Designing a minibinder against ThiS

The target was the thiamine biosynthesis protein ThiS, from Actinomycetota.

Target sequence: MQVIINGEARDVPPATTVADVVRSLTSAANGVAVAVNDQVVPRTGWADTAIGPDDRVDVLTAVQGG

Starting binder sequence: NNSSLSDAAKRRFILKLLVFVIADYLGIDGVEPSEVDENKDEFTIGQYTYKVKREPNKLIVTLTDNKTGKVWKFERYYDKKTKQLTADVYEQ

The two are predicted to dock like this:
């Protein structure tokens, strides 16, 4: 299925979760926030939230400035 | 909301996402989406006060731990193109 991840179209398997998307983008243990279709998905819900066709997923990561 | 490209909508969405990345960075529990008032320049959730400054090209949140007085600044440029979306964090 096709989804939009951080503004880029990607093909992902059926039943891909928010947790799967985060793992594919970053290894950071903290400082990560996710939204699906402009709705924030808390970390406690990442593993239980499946992405659907044409969903927009935004993954924001905090990094030390400099 | 995919037919709207308004800057205001992008800024409101980025603030909510930024608050959640801040909470996740600092290990702050119990932040709910409904507690983020996207139309205010200052709000308190738990022991932390969030002060929001909206500049033309970026969003700035200054976070104060009211218990310790420690301060952080988080910045997100609206149009920053990177492989990942990032927010810059500065300890004060």
């Amino acid at each position: 299925m096709q989804v939009i991840i951080n503004g880029e179209a990607r093909d992902v398997p059926p039943a891909t979760t928010v947790a799967d998307v985060v793992r594919s983008l970053t290894s950071a243990a903290n400082g990560v926030a996710v939204a699906v279709n402009d709705q924030v998905v808390p970390r406690t819900g990442w593993a239980d939230t499946a992405i659907g066709p044409d969903d927009r997923v935004d993954v924001l990561t905090a990094v030390q400035g400099g | 909301n995919n037919s709207s490209l308004s800057d205001a909508a992008k800024r409101r969405f980025i603030l909510k996402l930024l608050v959640f990345v801040i909470a996740d960075y600092l290990g702050i529990d119990g932040v709910e989406p409904s507690e983020v008032d996207e139309n205010k320049d200052e709000f308190t959730i738990g022991q932390y006060t969030y002060k929001v400054k909206r500049e033309p090209n970026k969003l700035i949140v200054t976070l104060t731990d009211n218990k310790t007085g420690k301060v952080w600044k988080f910045e997100r440029y609206y149009d920053k193109k990177t492989k990942q979306l990032t927010a810059d964090v500065y300890e004060q």

Every structure here, and every verdict on whether binding rose, fell or held steady, was computed rather than measured.

(1) The first variant had alanine in place of Leu18, in the binder's first helix, and phenylalanine in place of Leu85, in its fifth strand. The modelled interaction got weaker. Both leucines had rested against the target's Leu60, which the small alanine hardly reached. Phenylalanine kept that contact but left the target's Asp58. Either mutation could have been responsible, and the starting design remained the template for the next variant.

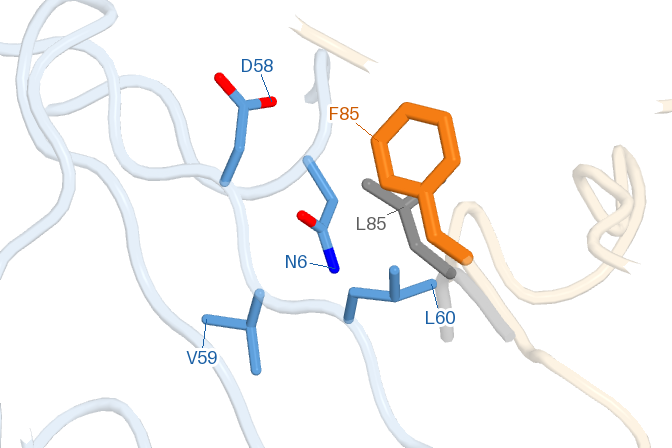
Phenylalanine (new side chain, orange) in place of Leu85 (old side chain, gray), with target residues Asn6, Asp58, Val59 and Leu60 in blue. Only one of the repeated predictions is pictured each time, with dashes for its possible hydrogen bonds; only those that persist from model to model count as bonds in the text.

(2) With asparagine in place of Ile14, in the first helix, the design was more likely to bind, by the model. Isoleucine had made no lasting contact, whereas asparagine brushed the target's Ala35 and Asp38. The binder's Leu17 also settled against Ala35, while its Leu18 left the target's Leu60. A polar amide may have suited the neighbourhood of an aspartate better than a hydrocarbon did. This variant became the template.

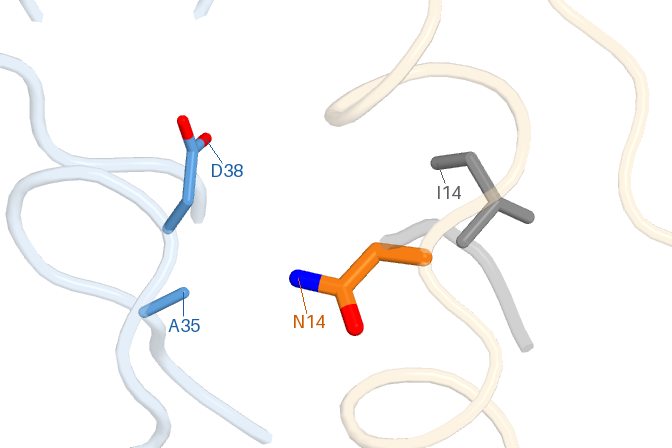
Asparagine in place of Ile14, beside the target's Ala35 and Asp38.

(3) Tryptophan in place of Leu85 was predicted to be damaging. Leucine had lain against the target's Asn6, Asp58 and Leu60, its backbone hydrogen-bonded to that of Thr61. Tryptophan kept only a glancing contact with Leu60, suggesting that its double ring was too bulky to let the strand lie close. The template kept its leucine.

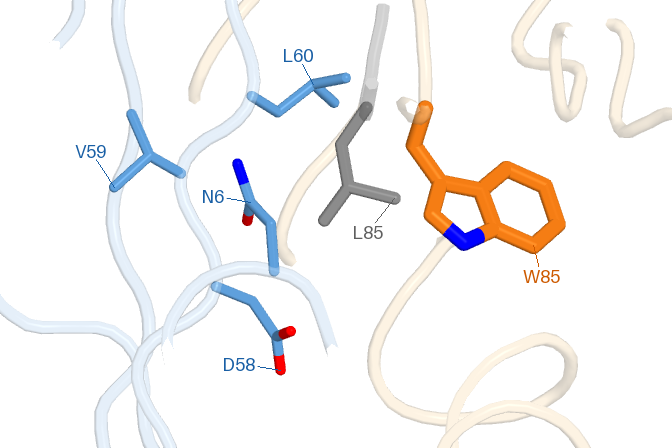
Tryptophan in place of Leu85, with the target's Asn6, Asp58, Val59 and Leu60.

(4) Next came lysine in place of Arg11, in the first helix, and lysine in place of Arg76, in the fourth strand. The pair was predicted to be tolerated. Arg11 had sat near the target's Arg56, another positive charge, while Lys11 had no regular partner. Lys76 leaned on the target's Leu60 as arginine had. Any relief from repulsion brought no net gain, and neither mutation was kept.

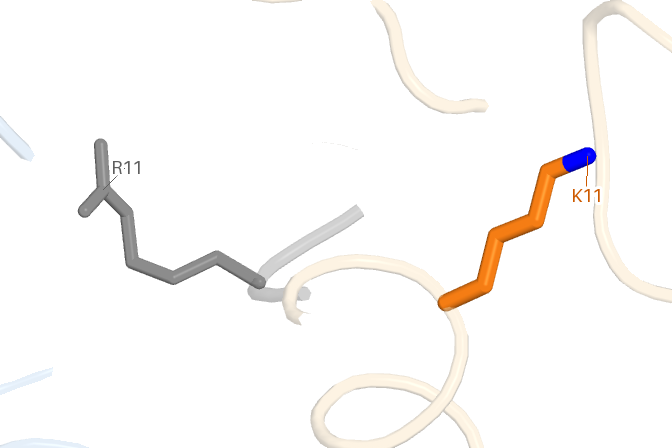
Lysine in place of Arg11, with the old binder overlaid on the new pose and no target residue near enough to draw.

(5) Glutamate in place of Leu85 left the modelled interaction about as strong as before. The side chain gave up its packing against the target's Asp58 and Leu60, but the contact with Asn6 and the backbone bond to Thr61 survived. Holding the backbone in position seemed to matter more here than having a hydrophobic side chain. The template was unchanged.

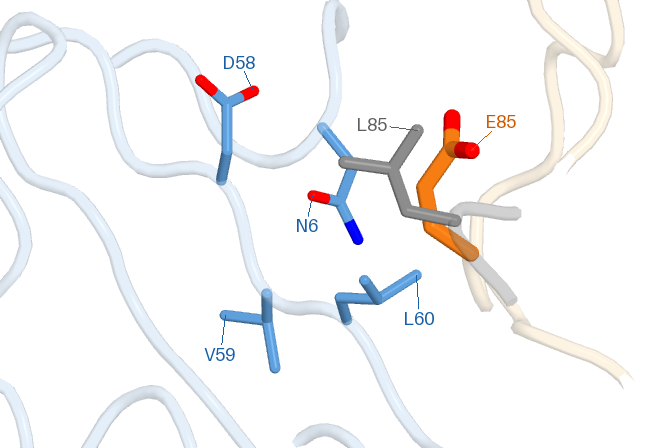
Glutamate in place of Leu85, with the target's Asn6, Asp58, Val59 and Leu60.

(6) Asparagine in place of Lys83, in the fifth strand, was expected neither to help nor to hurt. Old and new side chains alike only grazed the target's Asn6 and Glu8, so the lysine's charge had probably contributed little despite the nearby acid. Lys83 stayed.

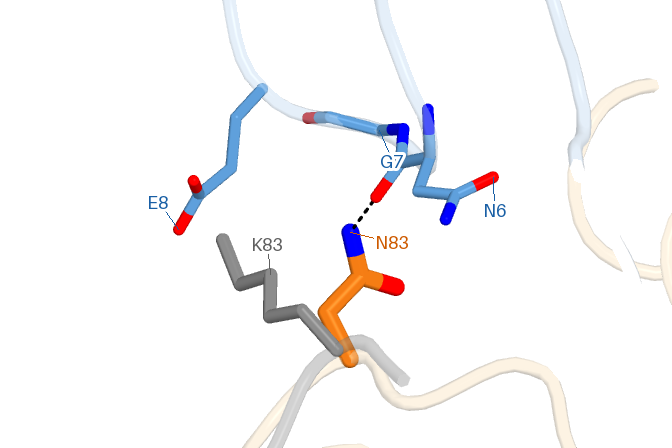
Asparagine in place of Lys83, near the target's Asn6, Gly7 and Glu8.

(7) With arginine in place of Leu85, the design was about as likely to bind as the template, by the model. Arginine formed a salt bridge with the target's Asp58 and a hydrogen bond to the backbone of Asn6, and it preserved the backbone bond to Thr61. It lost the packing against Leu60, however. The polar gains may merely have offset that loss and the cost of stripping water from charged groups. The mutation was not carried forward.

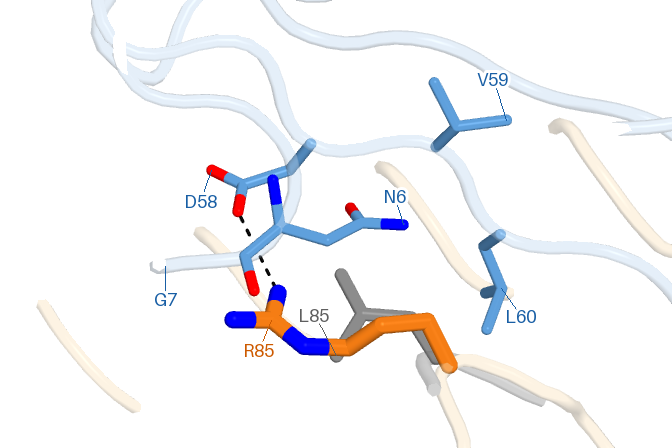
Arginine in place of Leu85, with the target's Asn6, Gly7, Asp58, Val59 and Leu60.

(8) Phenylalanine in place of Ala87, in the fifth strand, made the modelled interaction much weaker. Alanine's backbone had paired with those of the target's Thr61 and Val63. The ring reached Leu60 and Ala62 on the target, but binder residues 85 and 87 lost their backbone bonds to Thr61, and Val89 no longer nestled against Val63. The large side chain probably wedged the paired strands apart. The template kept alanine.

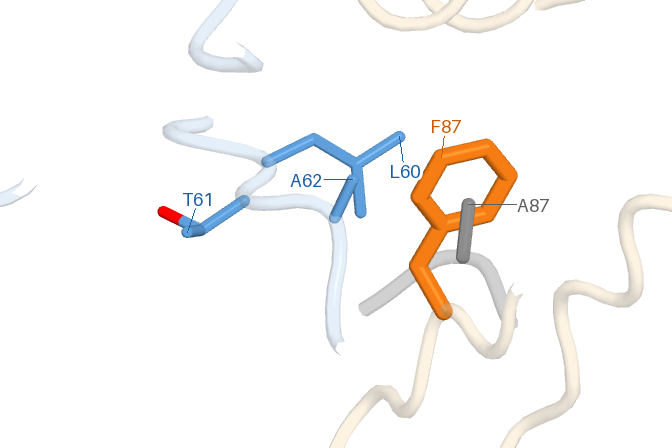
Phenylalanine in place of Ala87, with the target's Leu60, Thr61 and Ala62.

(9) This variant combined isoleucine in place of Lys16, in the first helix, with threonine in place of Asp88, in the fifth strand. Together they were predicted to be advantageous. Isoleucine skimmed the target's Val40 as lysine had, and threonine extended a light contact with Val63 to Gln64 and Gly65. The binder's Leu18 regained the target's Leu60, its Leu17 left Ala35, and its Val89 shifted from Val63 to Gln64. These modest changes did not single out either mutation, and both entered the template.

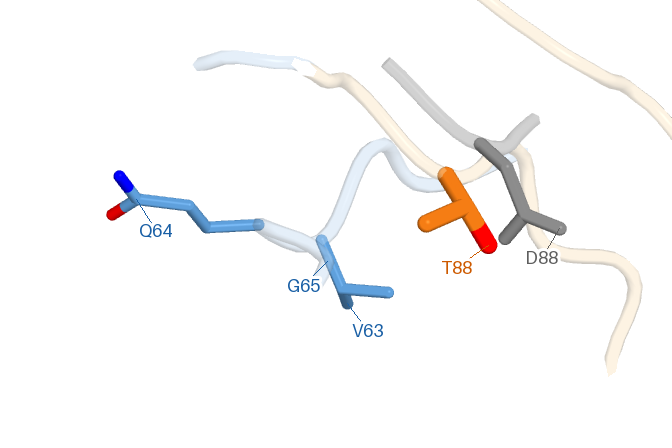
Threonine in place of Asp88, alongside the target's Val63, Gln64 and Gly65.

(10) Tyrosine in place of Leu17, in the first helix, together with valine in place of Leu85, was expected to hurt badly. Leu17 had sat against the target's Ala33, Val34 and Leu60, whereas tyrosine met Ala35, Val40 and Leu60, and the whole binder shifted. Val85 lost steady contact, including the backbone bond to Thr61, and the binder's Phe13 came away too. A new salt bridge from its Arg11 to the target's Asp38 did not compensate. Crowding by tyrosine, valine's shorter reach, or both could have been the cause. Neither was kept.

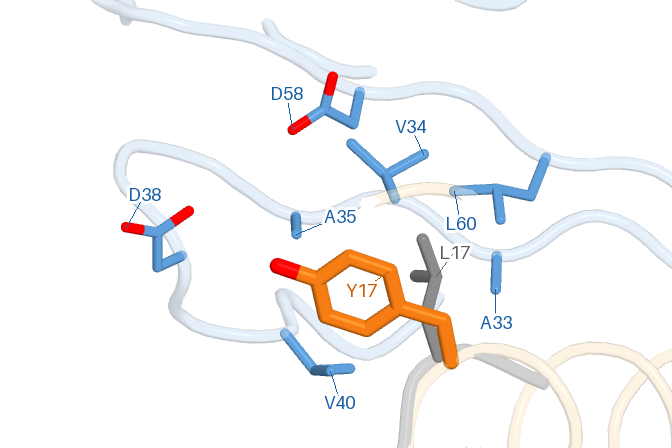
Tyrosine in place of Leu17, with target residues including Ala33, Val34, Ala35, Val40 and Leu60.

(11) Histidine in place of Tyr90, late in the fifth strand, was predicted to be tolerated. Either ring lay against the target's Gly65, and since glycine offers only backbone, there was perhaps little to favor one flat side chain over the other. The template retained tyrosine.

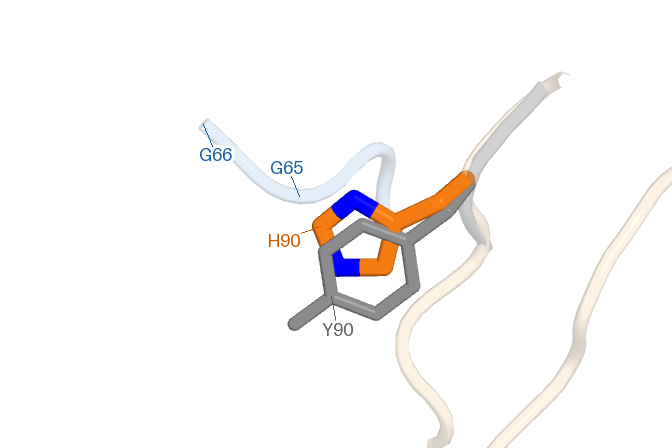
Histidine in place of Tyr90, next to the target's Gly65 and Gly66.

(12) With isoleucine in place of Thr86, in the same strand, the modelled interaction held steady. Threonine had made faint contact with the target's Leu60 and Thr61, while isoleucine rested against Val63. That hydrophobic pairing was chemically reasonable but apparently added little, and it was not adopted.

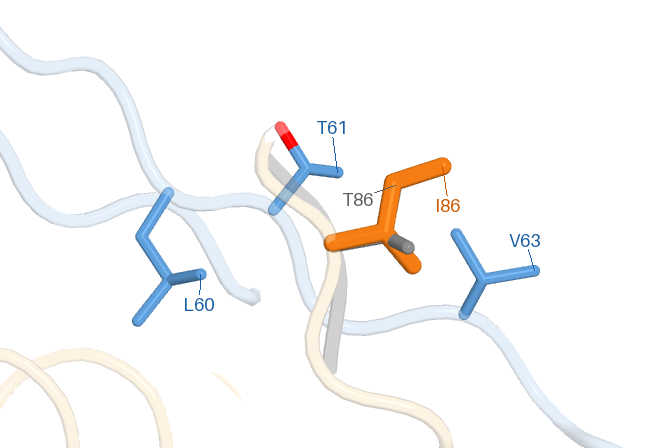
Isoleucine in place of Thr86, with the target's Leu60, Thr61 and Val63.

(13) The next variant had leucine in place of Phe20, in the first helix, and leucine in place of Ala87. It was far less likely to bind, by the model. Leu20 still covered the target's Val40, and Leu87 met Leu60 and Ala62 with its backbone bonds intact. Yet packing was lost between the binder's Val21 and the target's Ala62, between its Asp24 and Val32, and between its Val89 and Gln64. Crowding at position 87 would fit the earlier phenylalanine result, though the mutation at 20 could have contributed. Both were dropped.

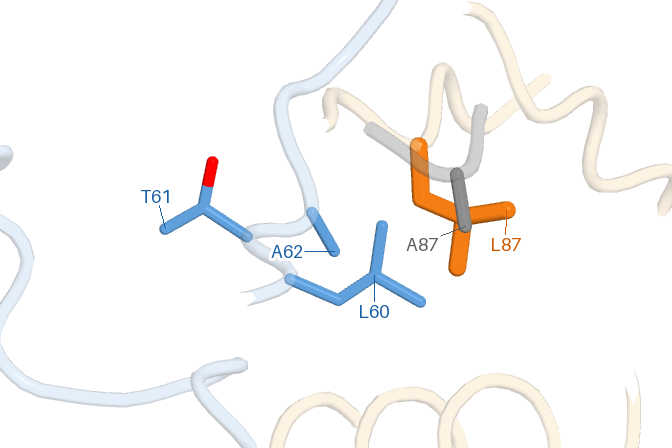
Leucine in place of Ala87, with the target's Leu60, Thr61 and Ala62.

(14) Methionine in place of Leu5, in a loop near the binder's amino terminus, made no real difference to the modelled interaction. These similarly sized hydrophobic side chains each leaned against the target's Asp38, and neither could pair with its charge. Leucine remained.

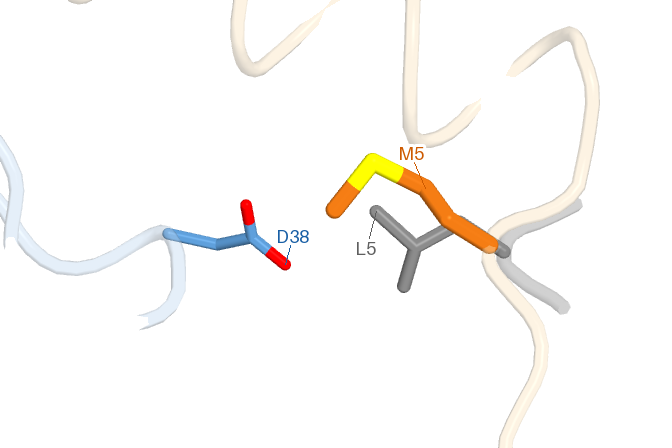
Methionine in place of Leu5, beside the target's Asp38.

(15) Leucine in place of Val89, in the fifth strand, was expected to hurt. The backbone bonds to the target's Val63 and Gly65 persisted, as did the packing against Gln64, so the contacts did not explain the result. One possibility is that valine, which branches next to the backbone, better supported the strand's extended shape. The template kept valine.

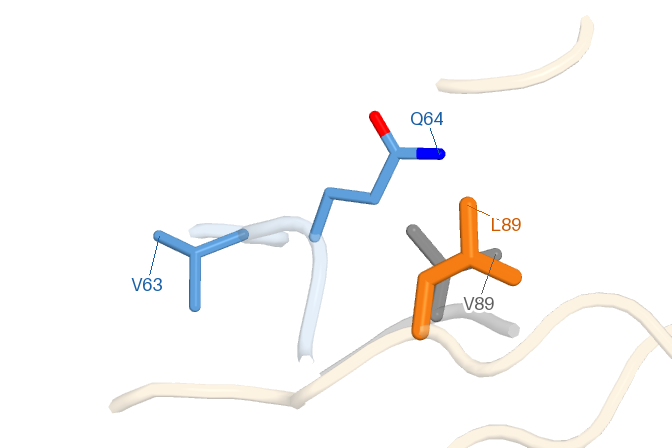
Leucine in place of Val89, with the target's Val63 and Gln64.

(16) With histidine in place of Phe13, in the first helix, the modelled interaction got stronger. Phenylalanine had pressed a nonpolar ring against the target's Ala35, Asp38 and Asp58. Histidine stayed against Asp38 and hydrogen-bonded to Asp58, which plausibly suited this acidic patch better. Elsewhere, the binder's Val89 moved from the target's Gln64 back to Val63, and its Arg76 left Leu60. This variant became the template.

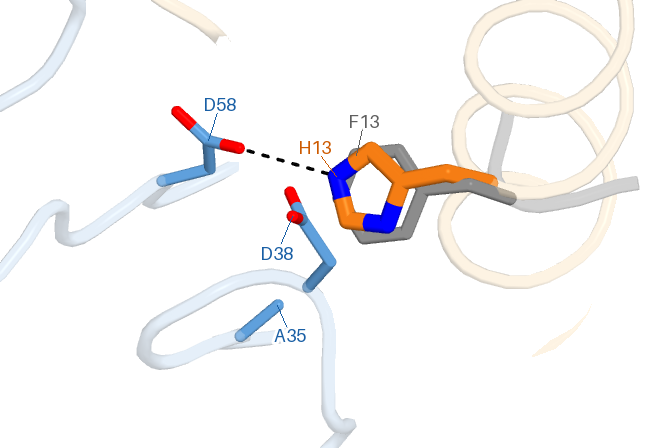
Histidine in place of Phe13, with the target's Ala35, Asp38 and Asp58.

(17) Glutamine in place of Tyr78, in the fourth strand, was paired with leucine in place of Val89. The combination was predicted to be very damaging. Glutamine preserved tyrosine's hydrogen bond to the backbone of the target's Asn6, but not its packing against that residue. Leu89 held its backbone bonds while its side chain moved from the target's Val63 to Gln64. The effects of the two mutations could not be separated here, and the template stood.

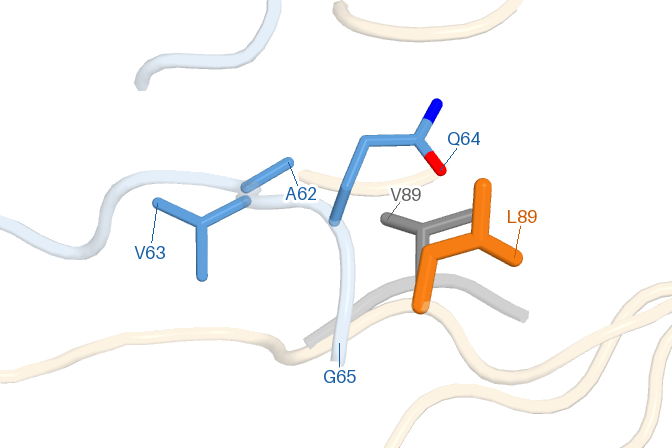
Leucine in place of Val89, with the target's Ala62, Val63, Gln64 and Gly65.

(18) Tyrosine in place of Phe20 left the design about equally likely to bind, by the model. The ring still covered the target's Val40, and the added hydroxyl found no partner on the target. The binder's Leu85 slipped off the target's Asn6 at no evident cost. Phenylalanine was retained.

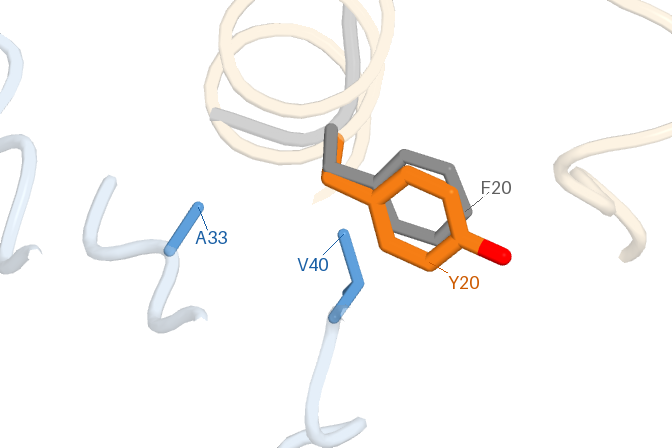
Tyrosine in place of Phe20, near the target's Ala33 and Val40.

(19) Leucine in place of Val89, now alone on the template containing His13, made the modelled interaction much weaker. The side chain again traded the target's Val63 for Gln64 with its backbone bonds intact, and the binder's Tyr78 lost its hydrogen bond and packing with the target's Asn6. Leucine was thus enough for a large predicted loss without any mutation at 78. It had also hurt when valine was not resting on Val63, so a preference for valine's shape seemed a better explanation than that contact alone. The mutation was discarded.

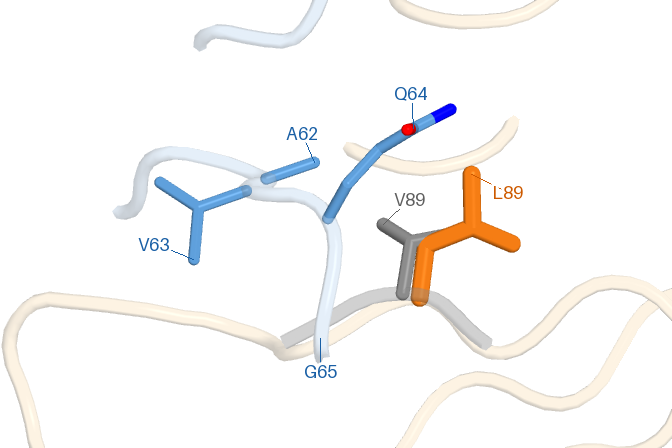
Leucine in place of Val89, alongside target residues Ala62, Val63, Gln64 and Gly65.

The best design overall was variant 16, with histidine in place of Phe13, asparagine in place of Ile14, isoleucine in place of Lys16 and threonine in place of Asp88. By the model, it was far more likely to bind than the starting design, and its interface was predicted with confidence.

Final binder sequence: NNSSLSDAAKRRHNLILLVFVIADYLGIDGVEPSEVDENKDEFTIGQYTYKVKREPNKLIVTLTDNKTGKVWKFERYYDKKTKQLTATVYEQ

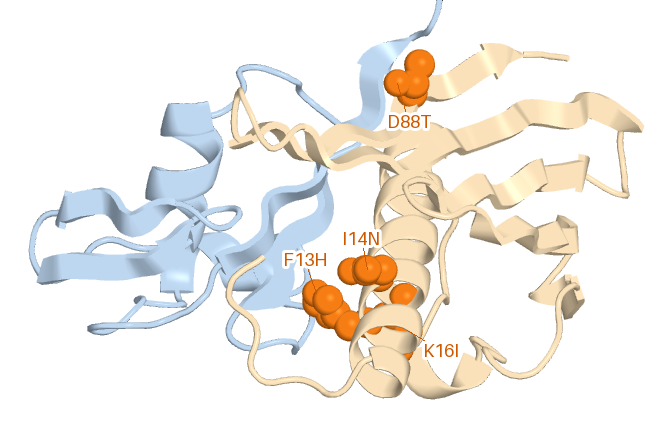
The whole final complex, with the target in pale blue, the binder in pale orange and the side chains that differ from the start as orange spheres.

Against this target, the predictions favored a binder that gripped with a helix and a strand. On the helix, hydrophobic Leu17, Leu18, Phe20 and Val21 covered the target's surface around Ala33, Val40 and Leu60. The binder's Asp24 bonded to the backbone of Gly31 and Val32 and formed a salt bridge with Arg43, and its Tyr25 hydrogen-bonded to Gln64, though positions 21, 24 and 25 were never varied. Near the target's Asp38 and Asp58, the preference was for polar side chains, histidine at binder position 13 and asparagine at 14. Ile16 and Thr88 were favored as a pair.

On the strand, binder positions 85, 87 and 89 carried the backbone pairing with the target's Thr61, Val63 and Gly65. The predictions favored a small alanine at 87 and valine at 89, and accepted leucine, glutamate or arginine at 85. They argued against tryptophan at 85, bulk at 87 and leucine at 89, and suggested caution in resizing Leu17 or Leu18, which were changed only alongside position 85. Added side-chain contact was no predicted gain when it came at the expense of the pairing between the strands.